A Nanobody Against an ABM Domain Protein: Design Review

The target is an ABM domain-containing protein from Dermatophilaceae, and the chain shown may be only one domain of it. The ABM family takes its name from antibiotic biosynthesis monooxygenases. The binder is a nanobody. Structures and outcomes alike were computed, with each edit's effect on binding read from a structure prediction model's own scoring of the interface; nothing was measured, and whether any of these designs binds is unknown.

Target sequence: MTSFYAEFTAAAGREDDCARLVADYTQATRAEEGCVVFEPYVERDRPRRYFIYEVYEDDQAFADHVASPHGVQFNEQLGDVIEEDASRLKFLDRPPLND

Starting nanobody sequence: QVQLQESGGGLVQAGGSLRLSCAASERLDVRYFTGWFRQAPGREREFLAQISSLPGLTYYAESVKDRTTISRDNAKNTVYLEMNNLNADDTGIYFCAAGNSVGARKAESYDYWGQGTQVTVSS

Predicted starting complex, target first:
């Protein structure tokens, strides 16, 4: 499992454009065979601040996702509607959990 | 910690080509996107290209995409930059960098940097 979250902030005045990009990206990404989880959120007190939790079956599924037509399009267009240069990915491991 | 080291710089004649290497201290897994930048004297670092750690995805600056290739050799933990048809405006320090942002074009989006290698283009 390849797990991470993506973070970015919609630019002021571009909130609707950003929301449309994320909605289209969500639909296309969830249709990928290797996508296990794709759940976008915005912060309650900072609704322009996106947090997207993503899980792919393995590193190859993640690479296929990033290189897909919808992945390339999203990452090329996102920079025009957010405050940052690009989304920042933070990769995650499960902590040891005692059963 | 990821450590990056550039090599392959030097003096090149106008119209010539360069091939730079960026060696990583450890294998860069799927988390990392490796970019090349350059810096002319008195100017800010300019994005040239980015490559993913797995096959299939490259990004290029529009100004250089017709004469530039970024590539990788995973067995050597090395990313390469090739640039053809050099001119004086290509003179500068070339840096490799690594970060976790797909298609990032700005230096502040990269977390690890090499020390740079000088390329000087003579006429």
């Amino acid at each position: 499992m390849t797990s991470f979250y993506a973070e970015f902030t919609a630019a002021a005045g571009r909130e609707d454009d950003c929301a449309r990009l994320v909605a289209d990206y969500t639909q296309a990404t969830r249709a990928e065979e290797g996508c296990v989880v794709f759940e976008p959120y915005v912060e309650r007190d900072r609704p322009r601040r996106y947090f997207i939790y993503e899980v792919y079956e393995d590193d190859q599924a993640f690479a296929d996702h990033v290189a897909s037509p919808h992945g390339v399009q999203f990452n090329e267009q996102l920079g025009d509607v957010i405050e940052e240069d690009a989304s920042r990915l933070k990769f995650l491991d499960r902590p040891p959990l005692n059963d | 910690q990821v450590q990056l080291q550039e090599s392959g710089g030097g003096l090149v004649q106008a119209g010539g080509s360069l091939r730079l290497s960026c060696a990583a201290s450890e294998r860069l897994d799927v988390r990392y996107f490796t970019g090349w930048f350059r810096q002319a004297p008195g100017r800010e670092r300019e994005f040239l290209a980015q490559i993913s750690s797995l096959p299939g995805l490259t990004y290029y600056a529009e100004s250089v995409k017709d004469r530039t290739t970024i590539s990788r050799d995973n067995a050597k933990n090395t990313v390469y930059l090739e640039m053809n048809n050099l001119n004086a405006d290509d003179t500068g320090i070339y840096f490799c960098a690594a970060g976790n942002s797909v298609g990032a074009r700005k230096a502040e989006s990269y977390d690890y940097w090499g020390q740079g290698t000088q390329v000087t283009v003579s006429s």

Residues are numbered sequentially along each chain, not by an antibody scheme. The target's site has two characters. Helical residues D59, F62, A63, V66 and N75 give a largely hydrophobic patch with polar edges. Beside it, the loop residues D85 and S87 and the strand residues R88, L89 and F91 offer charge and exposed backbone.

In the starting design, CDR1 and CDR2 covered the greasy side: V30 sat on D59 and F62, R31 on F91, F33 and L57 on V66, and L54 on A63. CDR3 handled the rest. N100 paired backbone to backbone with L89, the S101 side chain hydrogen-bonded to the backbone of S87, and V102 touched V66 and N75. The backbones of R105 and K106 hydrogen-bonded to D85, as did S109, while D111 formed a salt bridge with R88. This design was the first current lead.

The first step tested R31T, in CDR1. The predicted effect was strongly negative, and the current lead stayed as it was. T31 still touched the target's F91, as R31 had, but F33 lost its contact with V66. Threonine is shorter and uncharged, so the loss of arginine's reach or charge may have mattered.

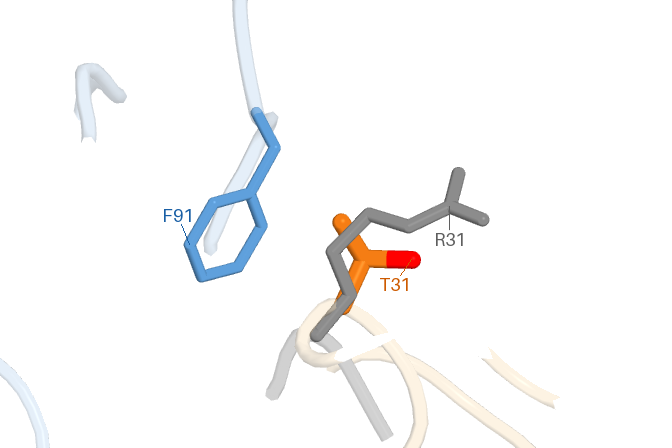
R31T on the binder, with the old side chain in gray, the new one in orange and the target's F91 in blue. Dashes in these pictures mark polar contacts in a single prediction; the text follows the consensus of the predictions, so the two can differ.

The next step was S101K, in CDR3. It ranked far lower than the current lead and was not carried forward. S101 had used its side chain to hydrogen-bond to the backbone of the target's S87. With K101 the model could not settle on a trustworthy arrangement, so there are no new contacts to interpret. A long, charged side chain in place of a small hydroxyl is a plausible source of the trouble.

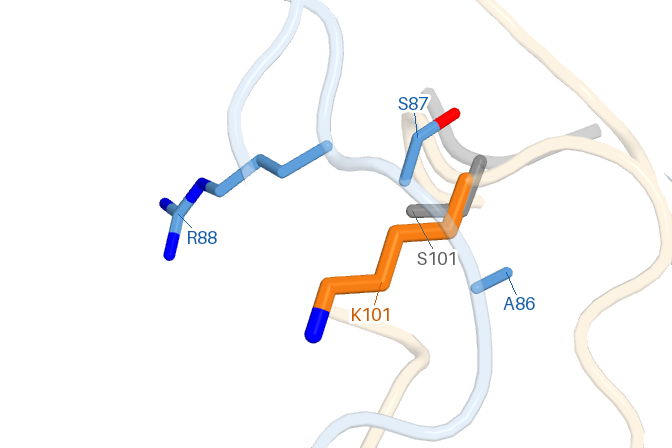
S101K on the binder, with the target's A86, S87 and R88.

The edit then turned to CDR2, with P55G. It came out ahead in the prediction and became the current lead. Neither P55 nor G55 had a steady contact with the target, so any benefit was indirect. Elsewhere, F33 moved from V66 to F62, and N100 gained contact with R88 and a side-chain hydrogen bond to the backbone of L89. Glycine is more flexible than proline, which may have let the binder settle differently, though the contacts do not prove it.

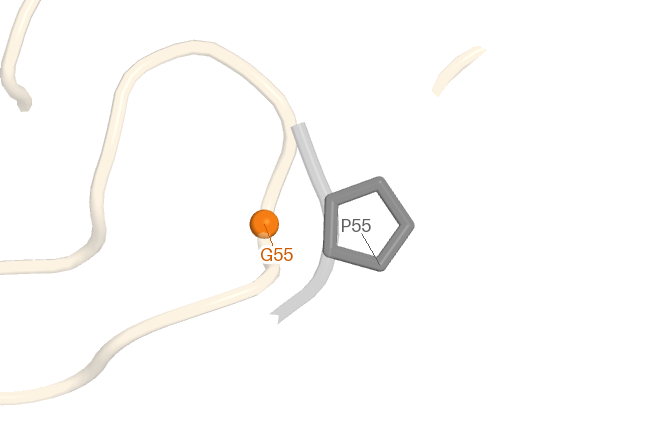
P55G on the binder, where no target residue is close enough to be drawn.

L57V, also in CDR2, was tried on that design. The predicted effect was positive, and V57 was carried forward. L57 had rested on V66 and V72 of the target; V57 kept both and added A67. V102 meanwhile exchanged V66 for L89. The smaller hydrophobic side chain probably suited this patch of small aliphatic residues.

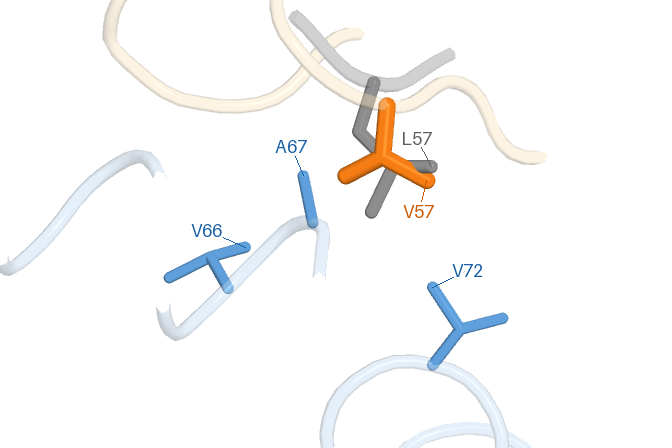
L57V on the binder, with the target's V66, A67 and V72.

R105K, in CDR3, followed. It ranked level with the current lead, which was kept. The hydrogen bond to the target's D85 comes from the binder's backbone at this position, and it was present with either residue. That may be why the swap mattered so little, even though N100 lost contact with R88 and V102 with L89.

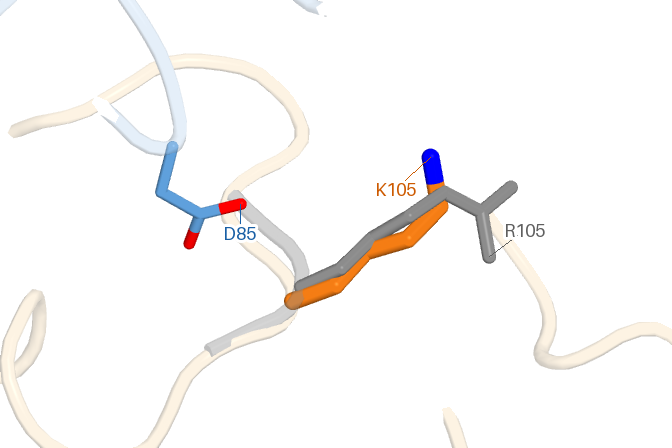
R105K on the binder, with the target's D85.

Position 31 came up again with R31V. It came out behind in the prediction, and R31 was retained. V31 lost the steady contact with the target's F91. Y32 now touched F62 and F91, and N100 reached F91, but V30 gave up D59, F62 and F91. Like threonine before it, valine lacks arginine's length and charge, which is consistent with both results.

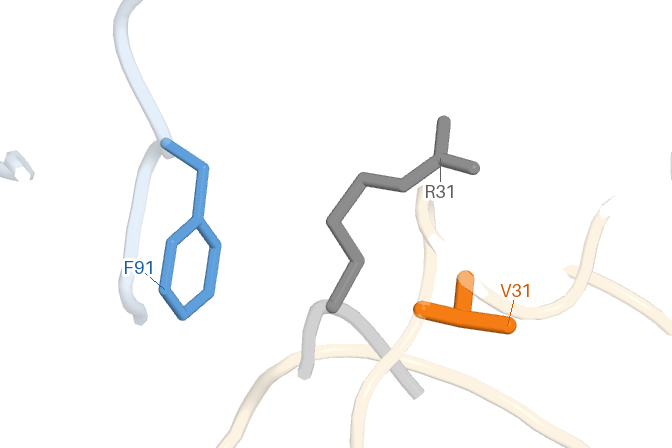
R31V on the binder, with the target's F91.

The following step was V30W, in CDR1. The predicted effect was negative, and the current lead was unchanged. V30 had touched D59, F62 and F91 of the target. W30 held D59 and F91, reached T2 and hydrogen-bonded to D59, but it lost F62. L54 also lost D59, and N100 lost both its contact and its hydrogen bond with R88. The much larger side chain may have disturbed its neighbors.

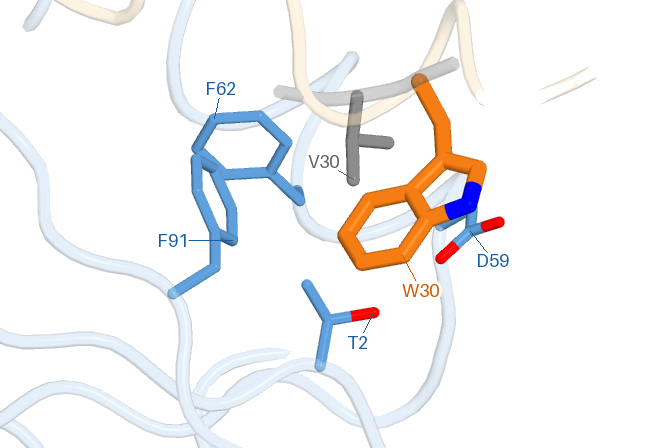
V30W on the binder, with the target's T2, D59, F62 and F91.

F33S, in CDR1, came next. It ranked lower, so F33 stayed. In the current lead F33 lay against the target's F62; S33 had no steady contact. V102 returned to V66 but left L89, and N100 lost its packing against R88 and L89. A small polar serine likely cannot replace an aromatic ring on this hydrophobic surface.

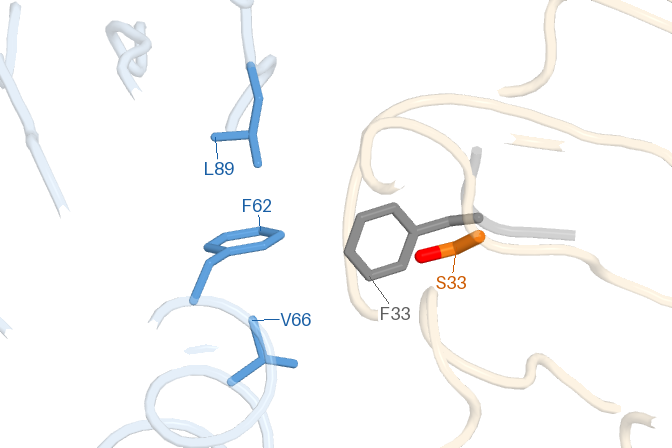
F33S on the binder, with the target's F62, V66 and L89.

The step after that was D111S, late in CDR3. There was no clear predicted change, and D111 was kept. The edit removed the salt bridge with the target's R88, and N100 lost its hydrogen bond to the same residue. The charge pair therefore seems to have added little to the predicted binding, perhaps because it is offset by the cost of stripping water from both charges.

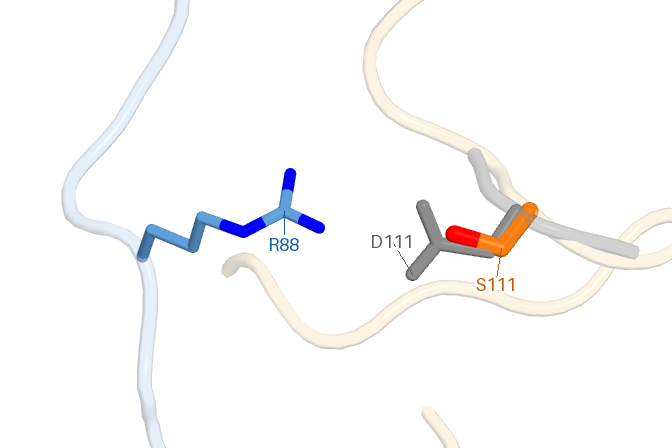
D111S on the binder, with the target's R88.

G103D, in CDR3, was then tried. It came out even with the current lead and was not adopted. G103 had made no steady contact, and D103 only grazed N75, E76 and A86 of the target. N100 lost R88 and V102 lost L89. A negative charge near E76 is unlikely to be welcome, which may have limited any gain.

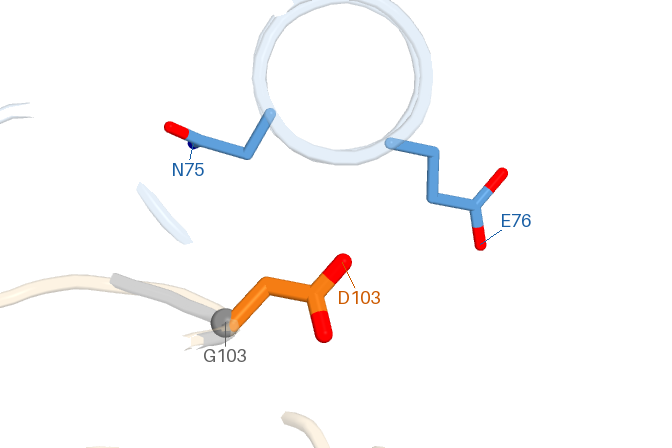
G103D on the binder, with the target's N75 and E76.

The same position was edited again, as G103N. It ranked higher, and N103 joined the current lead. Its side chain hydrogen-bonded to the backbone of the target's N75 and packed against that residue, while Y59 gained E76. Some contacts went the other way: V30 lost F91, F33 lost F62 and L54 lost D59. Asparagine can hydrogen-bond without aspartate's negative charge, a likely advantage beside E76.

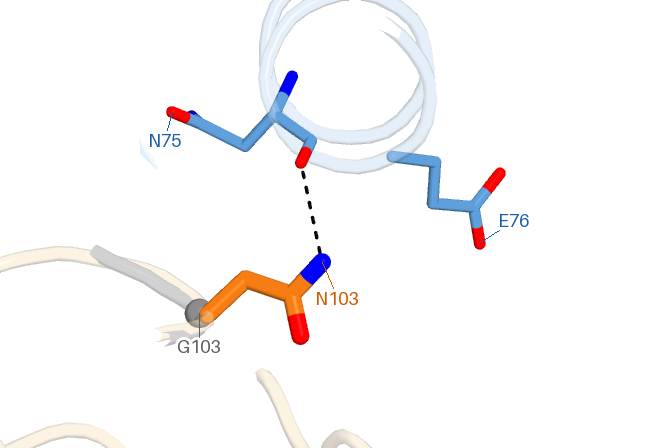
G103N on the binder, with the target's N75 and E76.

N100S, in CDR3, was the next edit. The predicted effect was neutral, and N100 remained. The backbone pairing with the target's L89 survived, S100 also packed on L89, and F33 gained F62. Since that pairing does not use the side chain, a change from asparagine to serine could plausibly be tolerated.

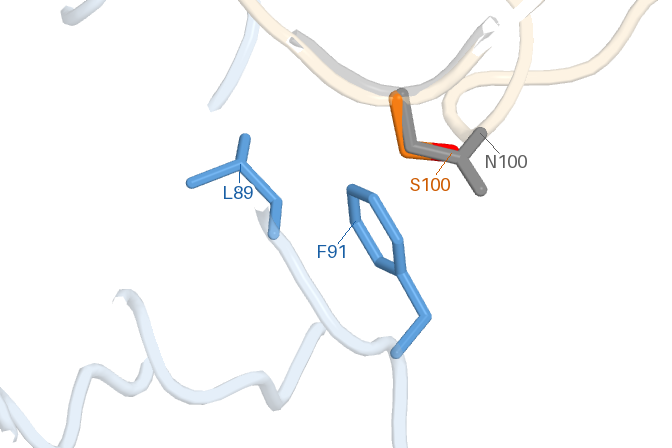
N100S on the binder, with the target's L89 and F91.

Position 101 returned with S101L. It came out behind in the prediction, and S101 was kept. L101 packed against A86, S87 and R88 of the target but lost the side-chain hydrogen bond to the backbone of S87. N100 also lost its backbone pairing with L89, and N103 its packing on N75. Leucine cannot make the hydrogen bond that serine's hydroxyl did, and the added contact apparently did not compensate.

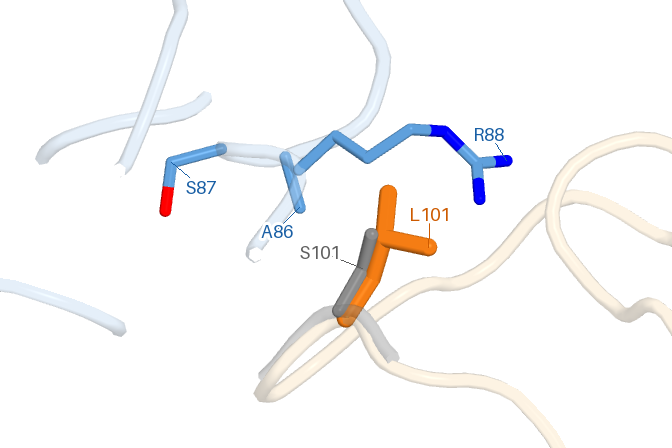
S101L on the binder, with the target's A86, S87 and R88.

V30M went back to CDR1. It ranked lower, and V30 stayed. M30 touched the same target residues as V30, D59 and F62, and N100 even gained a side-chain hydrogen bond to the backbone of L89. The contacts do not explain the result; methionine's longer, more flexible side chain may be a poorer fit.

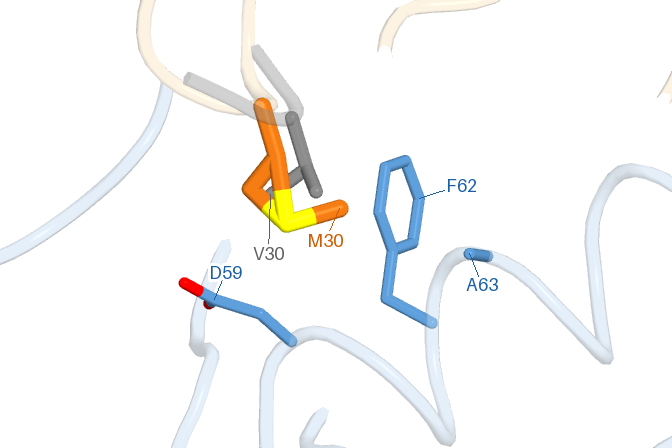
V30M on the binder, with the target's D59, F62 and A63.

V30N tested the same position with a polar residue. The predicted effect was negative, and the current lead did not change. N30 kept D59 but lost the target's F62, although F33 picked up F62 and L54 picked up Q60. A polar amide is probably a weaker partner than valine for the phenylalanine.

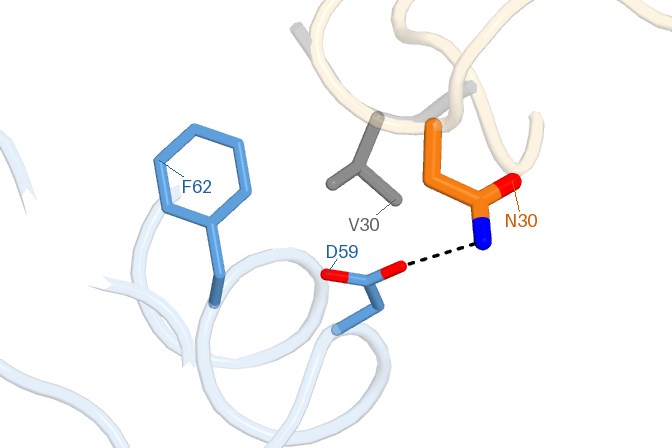
V30N on the binder, with the target's D59 and F62.

F33W was the next edit in CDR1. It came out behind in the prediction, leaving F33 in place. W33 still packed on the target's V66, and N100 gained a side-chain hydrogen bond to the backbone of L89. The listed contacts give no reason for the drop; tryptophan's extra size is one possibility.

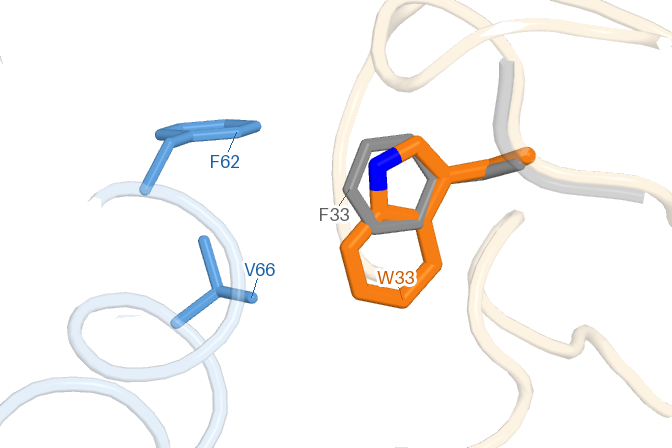
F33W on the binder, with the target's F62 and V66.

E108S, in CDR3, was also tried. It ranked about equal to the current lead and was not carried forward. Neither E108 nor S108 had a steady contact with the target, which fits the lack of any clear effect.

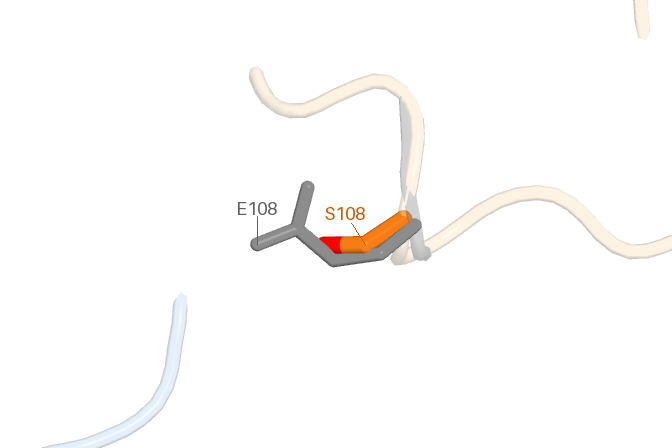
E108S on the binder, where no target residue is close enough to be drawn.

The best design overall was therefore the start plus P55G + L57V + G103N, and it ranked far higher than the start in the prediction. The model was confident in its interface.

Final nanobody sequence: QVQLQESGGGLVQAGGSLRLSCAASERLDVRYFTGWFRQAPGREREFLAQISSLGGVTYYAESVKDRTTISRDNAKNTVYLEMNNLNADDTGIYFCAAGNSVNARKAESYDYWGQGTQVTVSS

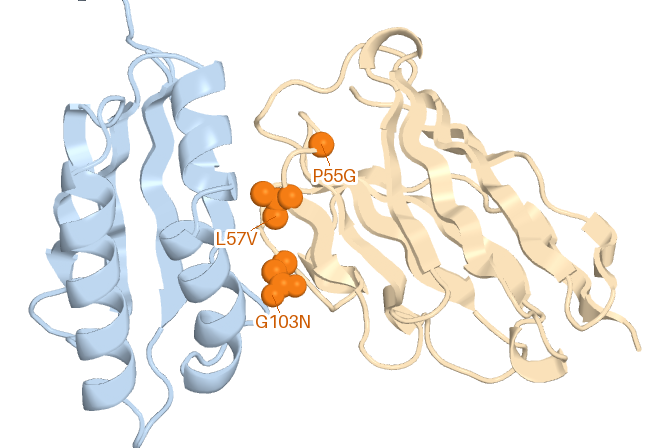
The whole final complex, with the target in pale blue, the binder in pale orange and the side chains that differ from the start as orange spheres.

What this target wants, as far as the predictions go, is a compact hydrophobic surface from CDR1 and CDR2 beside a CDR3 that hydrogen-bonds along the target's loop and strand. At position 30 they favor valine against D59 and F62; larger tryptophan and methionine and polar asparagine all ranked lower. At 33 they favor phenylalanine near F62 and V66 over both serine and tryptophan. At 31 they favor arginine by F91, since threonine and valine both fell behind, and threonine did so while still touching F91. At 57, valine was preferred to leucine against the small aliphatic residues of the helical patch. Glycine at 55 was also favored, without a direct contact to explain it.

In CDR3, the predictions favor a small hydroxyl side chain at 101, where serine reaches the backbone of S87; lysine and leucine are both best avoided there. At 103 they favor a neutral side chain able to hydrogen-bond to the backbone of N75, with asparagine ahead of glycine and aspartate no better than glycine. Positions 100, 105, 108 and 111 look more forgiving, at least for the single swaps tried. At 100 and 105 the backbone contacts persisted, and at 111 even losing the salt bridge with R88 made no clear difference. Those positions may offer room for other changes, while 30, 31, 33 and 101 are the ones the predictions favor leaving alone.